Scientist: The starting design is a 77-residue minibinder against a MarR family winged helix-turn-helix transcriptional regulator from Pelagibacterium.

Target: MTFAFFDCLVLNTVMAARALTRRYDKVLRPFEISVIQFTVLMTVKNSPRMSVNSMAARISMDRTTLLRNLEPLNKRGLVVAARPEKGNVRHYELTEDGAALLDDILPLWRESQVELRALVADPGAEDFLCGLRALTAGEVGDHADA

Starting binder: MLTKKEIKVFKQYLKIEIALENGDADYKQLQEVLDLYDEHKLKSPEFQKYDRLFNKFEDNGYGVEDFYKYFEKNVAQ

Structure prediction before any mutation:
């Protein structure tokens, strides 16, 4: 079986990621955060009491990359490190300002999701997501913690 | 065994994580320390071993300060 180069899955996934990043940068520009920073804020929101290592693994990000993105968000007062009652592992939480910022962004994010899902209506958004998750499964299973 | 240079880099990294958690991290210093940490992690299997051990400490409820004490006592001697 032969494959045309411009049908390469790696090439097309990278091209899609670049295009989606540019699309979201336009939506996020008025809020002065990057796509990565938005992803980190949403991960903090949806990962209560989760360690930095576990949050990074959840979104296939290196721990150090996550730390680089948490620092400016912390400096802006959008997230804060908090210590649980039990143990010494700190986790990150949204501040009131962080939550308010996400409340302003989320309607635009939802509108963008509707538009994107229409673009992949063949084979359908759920089948498309299934394929993407299969491609990332090796990275999710690659972290040292079981 | 970690080299003396690797021990210094790992300790700098743990200190910057502690500073970041306390809201005291200097942004320029953070970037420099993380760059060195990532460089050594890519080059050294022994360094990677201790990175994984640190992650296991955290997953078992031990914070970065707990691992720093362990590292000072058992590795950085």
């Amino acid at each position: 079986m032969t494959f045309a180069f411009f049908d390469c899955l790696v090439l097309n996934t990278v091209m899609a990621a670049r295009a989606l990043t540019r699309r979201y940068d336009k939506v996020l520009r008025p809020f002065e955060i990057s796509v990565i920073q938005f992803t980190v804020l949403m991960t903090v929101k949806n990962s209560p009491r989760m360690s930095v290592n576990s949050m990074a693994a959840r979104i296939s990000m290196d721990r150090t990359t996550l730390l680089r993105n948490l620092e400016p968000l912390n400096k802006r007062g959008l997230v804060v490190a908090a210590r649980p009652e039990k143990g010494n592992v700190r986790h990150y939480e949204l501040t009131e300002d962080g939550a308010a910022l996400l409340d302003d962004i989320l309607p635009l994010w939802r509108e963008s999701q509707v538009e994107l899902r229409a673009l992949v209506a063949d084979p359908g958004a759920e089948d498309f997501l299934c394929g993407l998750r299969a491609l990332t499964a090796g990275e999710v299973g690659d972290h040292a913690d079981a | 065994m970690l080299t003396k240079k690797e021990i210094k880099v790992f300790k700098q990294y743990l200190k910057i994580e502690i500073a970041l958690e306390n809201g005291d991290a200097d942004y320029k210093q953070l970037q420099e320390v993380l760059d060195l940490y990532d460089e050594h992690k890519l080059k050294s299997p022994e360094f990677q071993k201790y990175d994984r051990l640190f992650n296991k400490f955290e997953d078992n409820g031990y914070g970065v300060e707990d691992f720093y004490k362990y590292f000072e006592k058992n590795v950085a001697q």

How does it sit?

Colleague: Its first two helices lie against the target helix carrying R63, T64, L67, R68 and E71. Binder L20 and L34 supply hydrophobic contact, while E17, D35, D38 and E58 pair with those arginines. The binder also reaches target N53 and a loop bearing N88 and R90. All structures and changes in binding here are computed, not measured.

Scientist: With that as the template, what does Q31→W in helix 2 do?

Colleague: It is predicted to be very harmful. The glutamine hydrogen-bonds to target R68, whereas the mutant has no reliable placement on the target. A bulky indole probably crowds this polar spot.

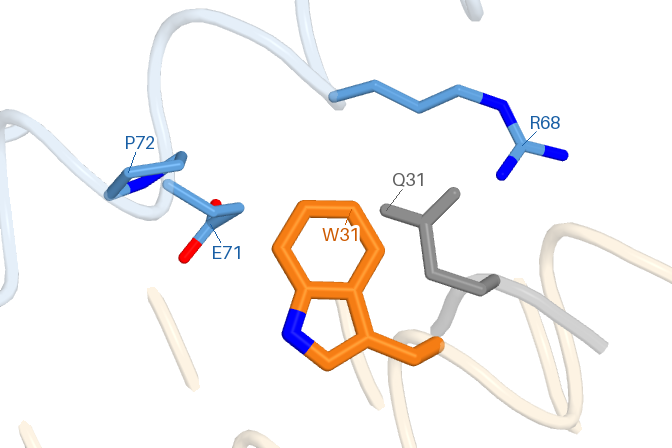
Q31→W near target R68, E71 and P72, with the old side chain gray, the new one orange and target residues blue. These views use one predicted model apiece and draw its polar contacts as dashes; the text follows the consensus of the predictions, so the two can differ.

Scientist: And L20→P, in helix 1?

Colleague: That ranks worse. Leucine rests against target L67 and E71; with proline, the docking becomes uncertain. Proline offers less reach and lacks the backbone NH a helix needs, so packing and helix may both suffer.

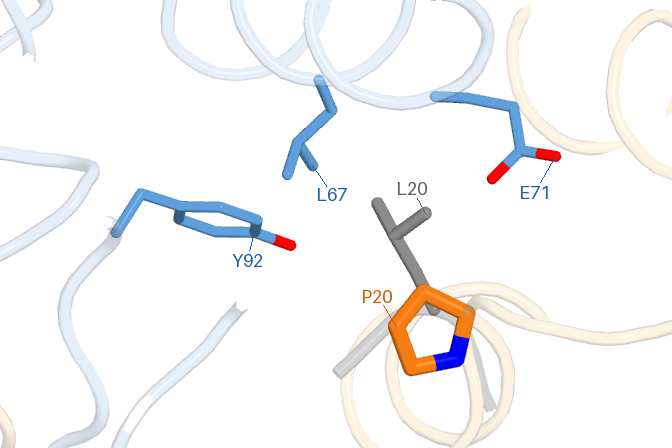
L20→P laid onto the template's pose, beside target L67, E71 and Y92.

Scientist: What about E58→Y, in helix 3?

Colleague: A large predicted loss. The glutamate accepts a hydrogen bond from the target's N53 backbone and forms a salt bridge with R63. Tyrosine is uncharged and much bigger, and no dependable complex emerges.

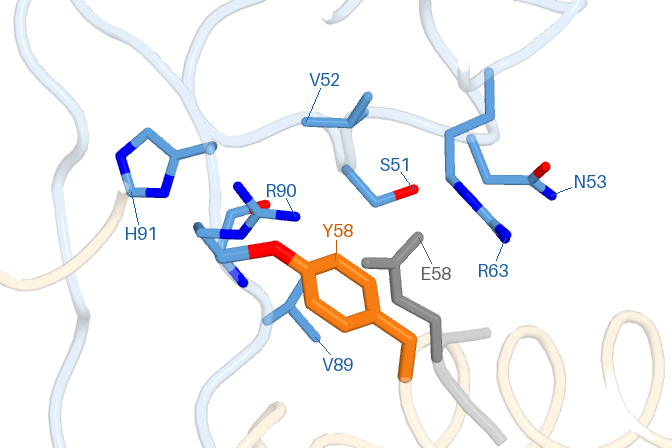
E58→Y among target residues including V52, N53 and R63.

Scientist: Suppose it's E58→A?

Colleague: That also comes out far behind in the prediction, again without a trustworthy pose. Alanine can hardly crowd anything, so the missing carboxylate is the likely problem in both mutants.

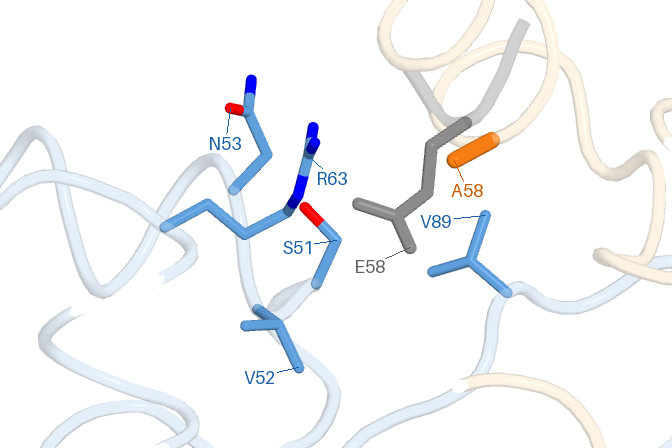
E58→A with target residues including N53, R63 and V89.

Scientist: How does Q29→E, in helix 2, fare?

Colleague: It is predicted to bind better, and becomes the template. Neither side chain holds a steady contact with the target, so contacts don't explain the gain. Extra negative charge might suit an arginine-rich site, but that is conjecture.

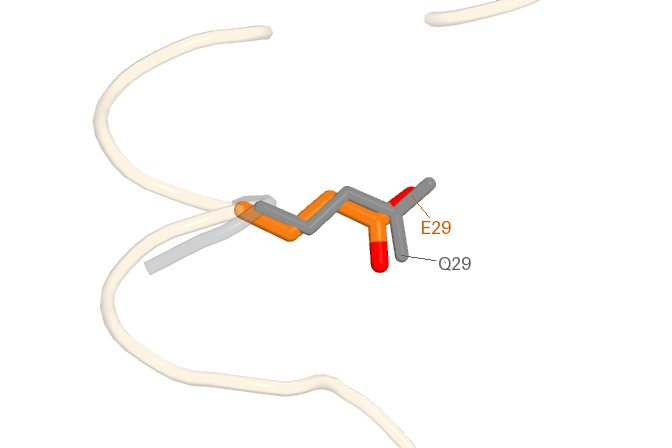
Q29→E, with no target residue close enough to draw.

Scientist: What happens with E17→W, in helix 1?

Colleague: The mutant ranks far worse. Glutamate pairs with target R63 and touches L67. Tryptophan lies against both, plus V52, but cannot make the salt bridge. Binder E58 loses its bridge to R63 too, while binder D51 and N55 engage that arginine instead. Apparently these replacements don't make up for the original acidic pair.

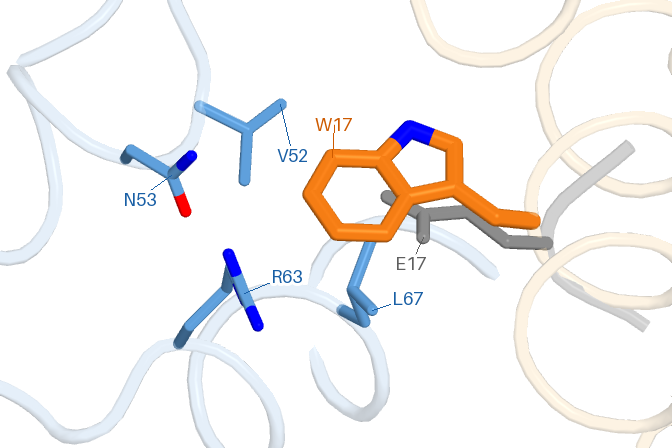
E17→W beside target V52, N53, R63 and L67.

Scientist: And the swap R52→H, in helix 3?

Colleague: It is predicted to be harmless, with no gain either, so the template keeps arginine. Neither residue engages the target consistently, which may explain the tolerance.

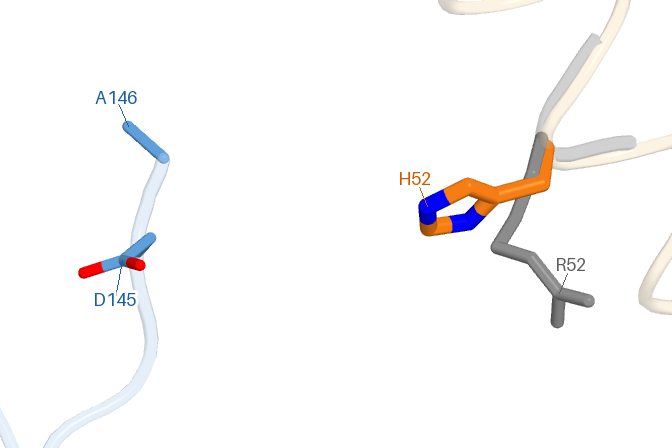
R52→H with target D145 and A146.

Scientist: What does D38→I do in helix 2?

Colleague: It is predicted to bind far worse. Aspartate sits against target T64, hydrogen-bonds to it and pairs with R68. Isoleucine can supply neither polar interaction, a plausible reason the mutant finds no convincing position.

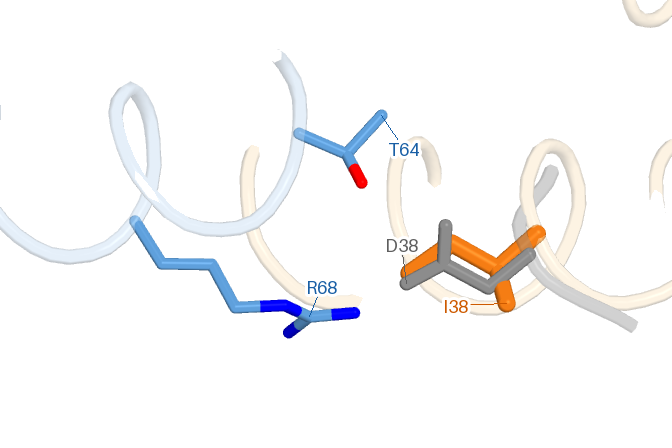
D38→I next to target T64 and R68.

Scientist: Back in helix 1, what about L20→R?

Colleague: The predicted loss is large, and the binder's placement becomes doubtful. Arginine might seem a partner for target E71, but it also brings a charge up against hydrophobic L67. Taken with proline, this suggests the position needs leucine's nonpolar fit.

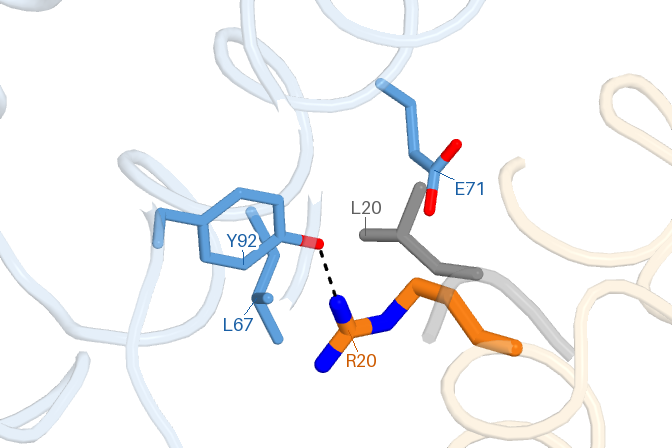
L20→R near target L67, E71 and Y92.

Scientist: How about E65→Y, in helix 4?

Colleague: It comes out behind in the prediction. In the current template, this glutamate forms salt bridges with target R83 and R90. Tyrosine only grazes R90, and binder N22 loses its hydrogen bond to that arginine. The acid may help hold R90 in place.

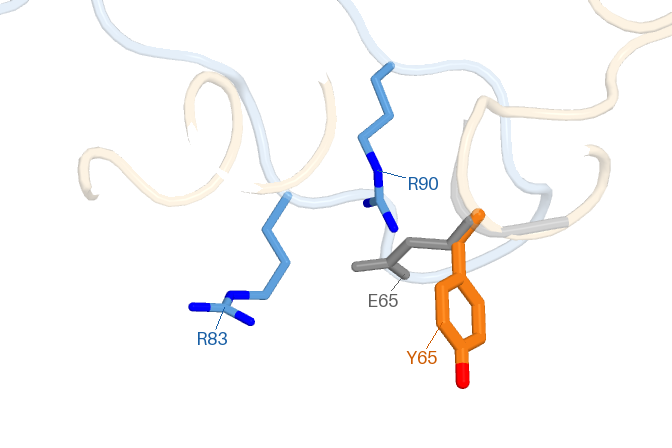
E65→Y beside target R83 and R90.

Scientist: And A25→D, in the loop after helix 1?

Colleague: That swap is predicted to be very harmful. Alanine's backbone hydrogen-bonds to target K75, but aspartate makes no lasting contact, despite its complementary charge. Binder L20 comes away from target L67 and E71, and binder N22 from R90. Binder Y13 and E58 newly touch target T64 and S51, respectively, so the binder seems to shift at the expense of its hydrophobic contact.

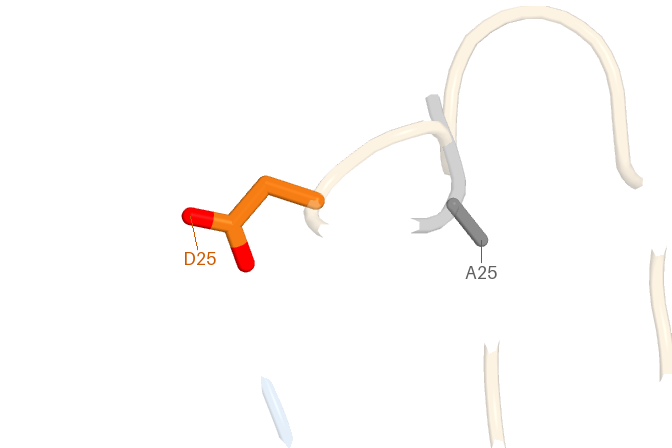
A25→D with the old binder laid onto the new pose, and no target residue close enough to draw.

Scientist: What does E65→W give?

Colleague: It ranks worse than the template. Tryptophan loses the bridges to target R83 and R90 and makes no stable contact of its own. Binder E21 and E17 take up those arginines, but binder Y13 and E17 leave target L67, and N22 again releases R90. With either aromatic, removing the acid appears to unsettle other contacts.

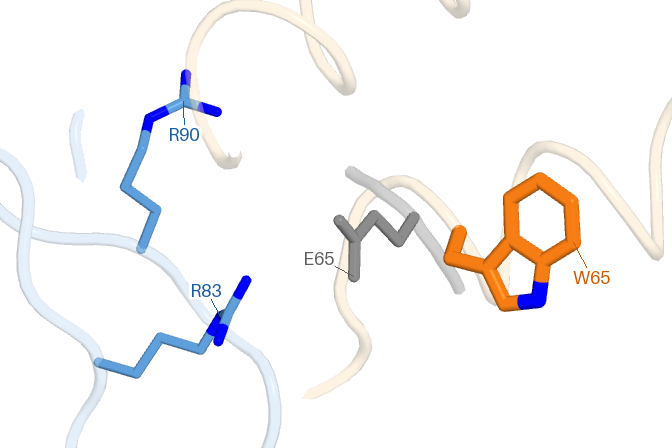
E65→W with target R83 and R90.

Scientist: And D38→P?

Colleague: It falls far behind in the prediction, with no credible docked structure. Like isoleucine, proline cannot replace the polar links to target T64 and R68, and it may also distort helix 2.

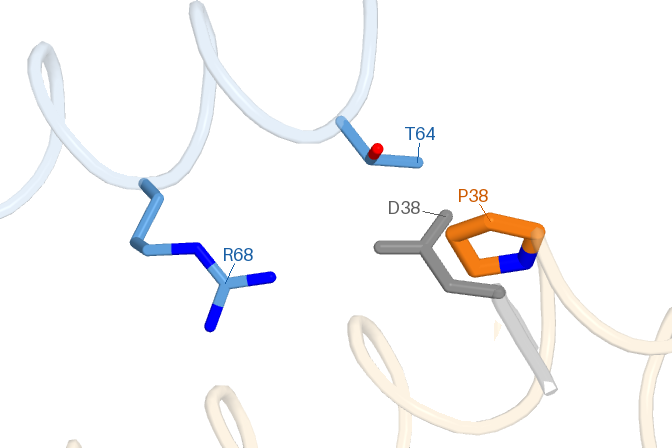
D38→P near target T64 and R68.

Scientist: What about L34→Y, in the same helix?

Colleague: That mutant is predicted to bind much worse. Leucine nestles among target T64, L67 and R68; with tyrosine, the arrangement is unresolved. The longer, rigid ring probably doesn't fit that space.

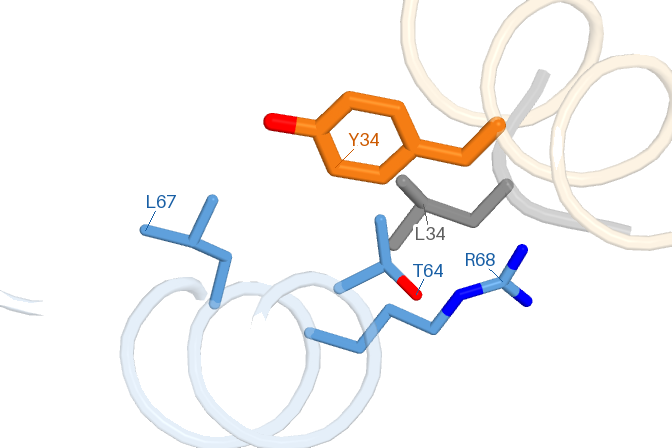
L34→Y among target T64, L67 and R68.

Scientist: And L34→D?

Colleague: Another large predicted loss, and another unreliable pose. Although target R68 is close, aspartate gives up hydrophobic surface and would be costly to strip of water beside L67. Both size and nonpolar character seem to matter here.

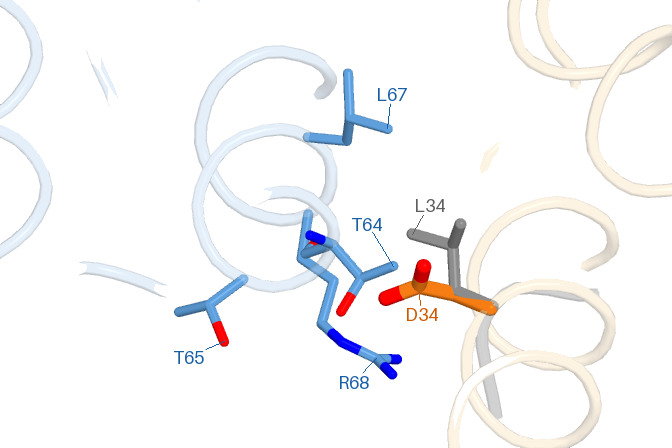
L34→D laid onto the template's pose, with target T64, T65, L67 and R68.

Scientist: How does Y27→H, early in helix 2, fare?

Colleague: It comes out far ahead in the prediction and becomes the template. Tyrosine leans against target E71; histidine keeps that contact and adds a hydrogen bond. Its smaller ring plausibly puts an NH where the carboxylate can accept it. Binder E58 also gains contact with target S51 and V89, so the benefit may extend beyond one bond.

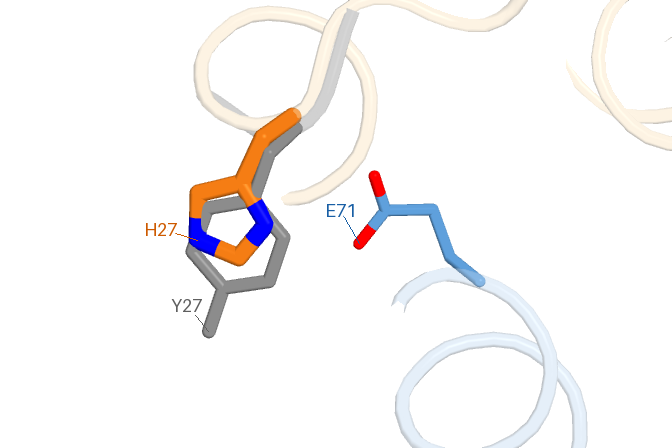
Y27→H beside target E71.

Scientist: What about D35→R, further along that helix?

Colleague: It ranks about the same, so the template keeps aspartate. The salt bridge to target R68 gives way to a glancing contact, and binder Q31 loses its hydrogen bond to R68. The contacts don't explain why reversing the charge is tolerated, though binder D38 may satisfy that arginine well enough.

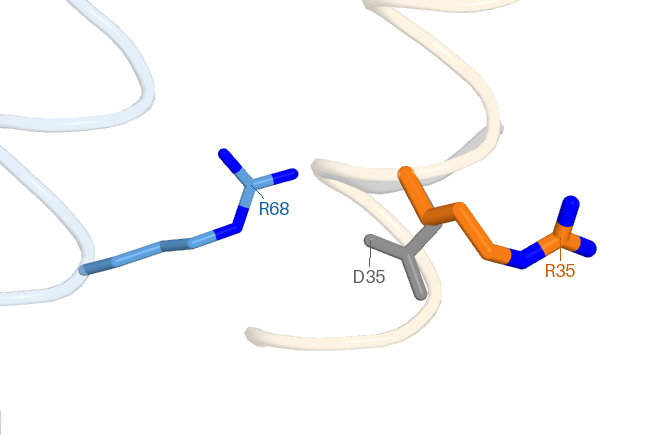
D35→R next to target R68.

Scientist: Which design is best overall?

Colleague: The one carrying Q29→E and Y27→H. It is predicted to bind far better than the start, with a confidently modelled interface.

Final binder: MLTKKEIKVFKQYLKIEIALENGDADHKELQEVLDLYDEHKLKSPEFQKYDRLFNKFEDNGYGVEDFYKYFEKNVAQ

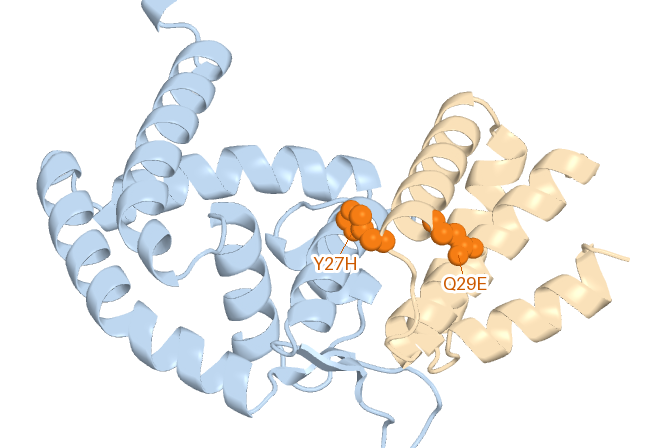
The final complex, with the target pale blue, the binder pale orange and the side chains that differ from the start as orange spheres.

Scientist: So what does this target want from a binder?

Colleague: The predictions favor a snug hydrophobic center with well-placed polar partners around it. That means leucines at binder positions 20 and 34 against target L67, acids at 17 and 58 for target R63, and aspartate at 38 for target T64 and R68. Histidine at 27 suits target E71, and alanine is preferred over aspartate at 25.

Glutamate is favored at binder position 29, for unclear reasons, and over aromatics at 65, although its salt bridges aren't steady contacts in the final model. Positions 35 and 52 each tolerate the swap tried.

The predictions argue against proline in the contacting helices, charge at either central leucine, and bulky aromatics at 17, 31, 34 or 58. A nearby opposite charge on the target is not reason enough to replace a well-fitting nonpolar side chain.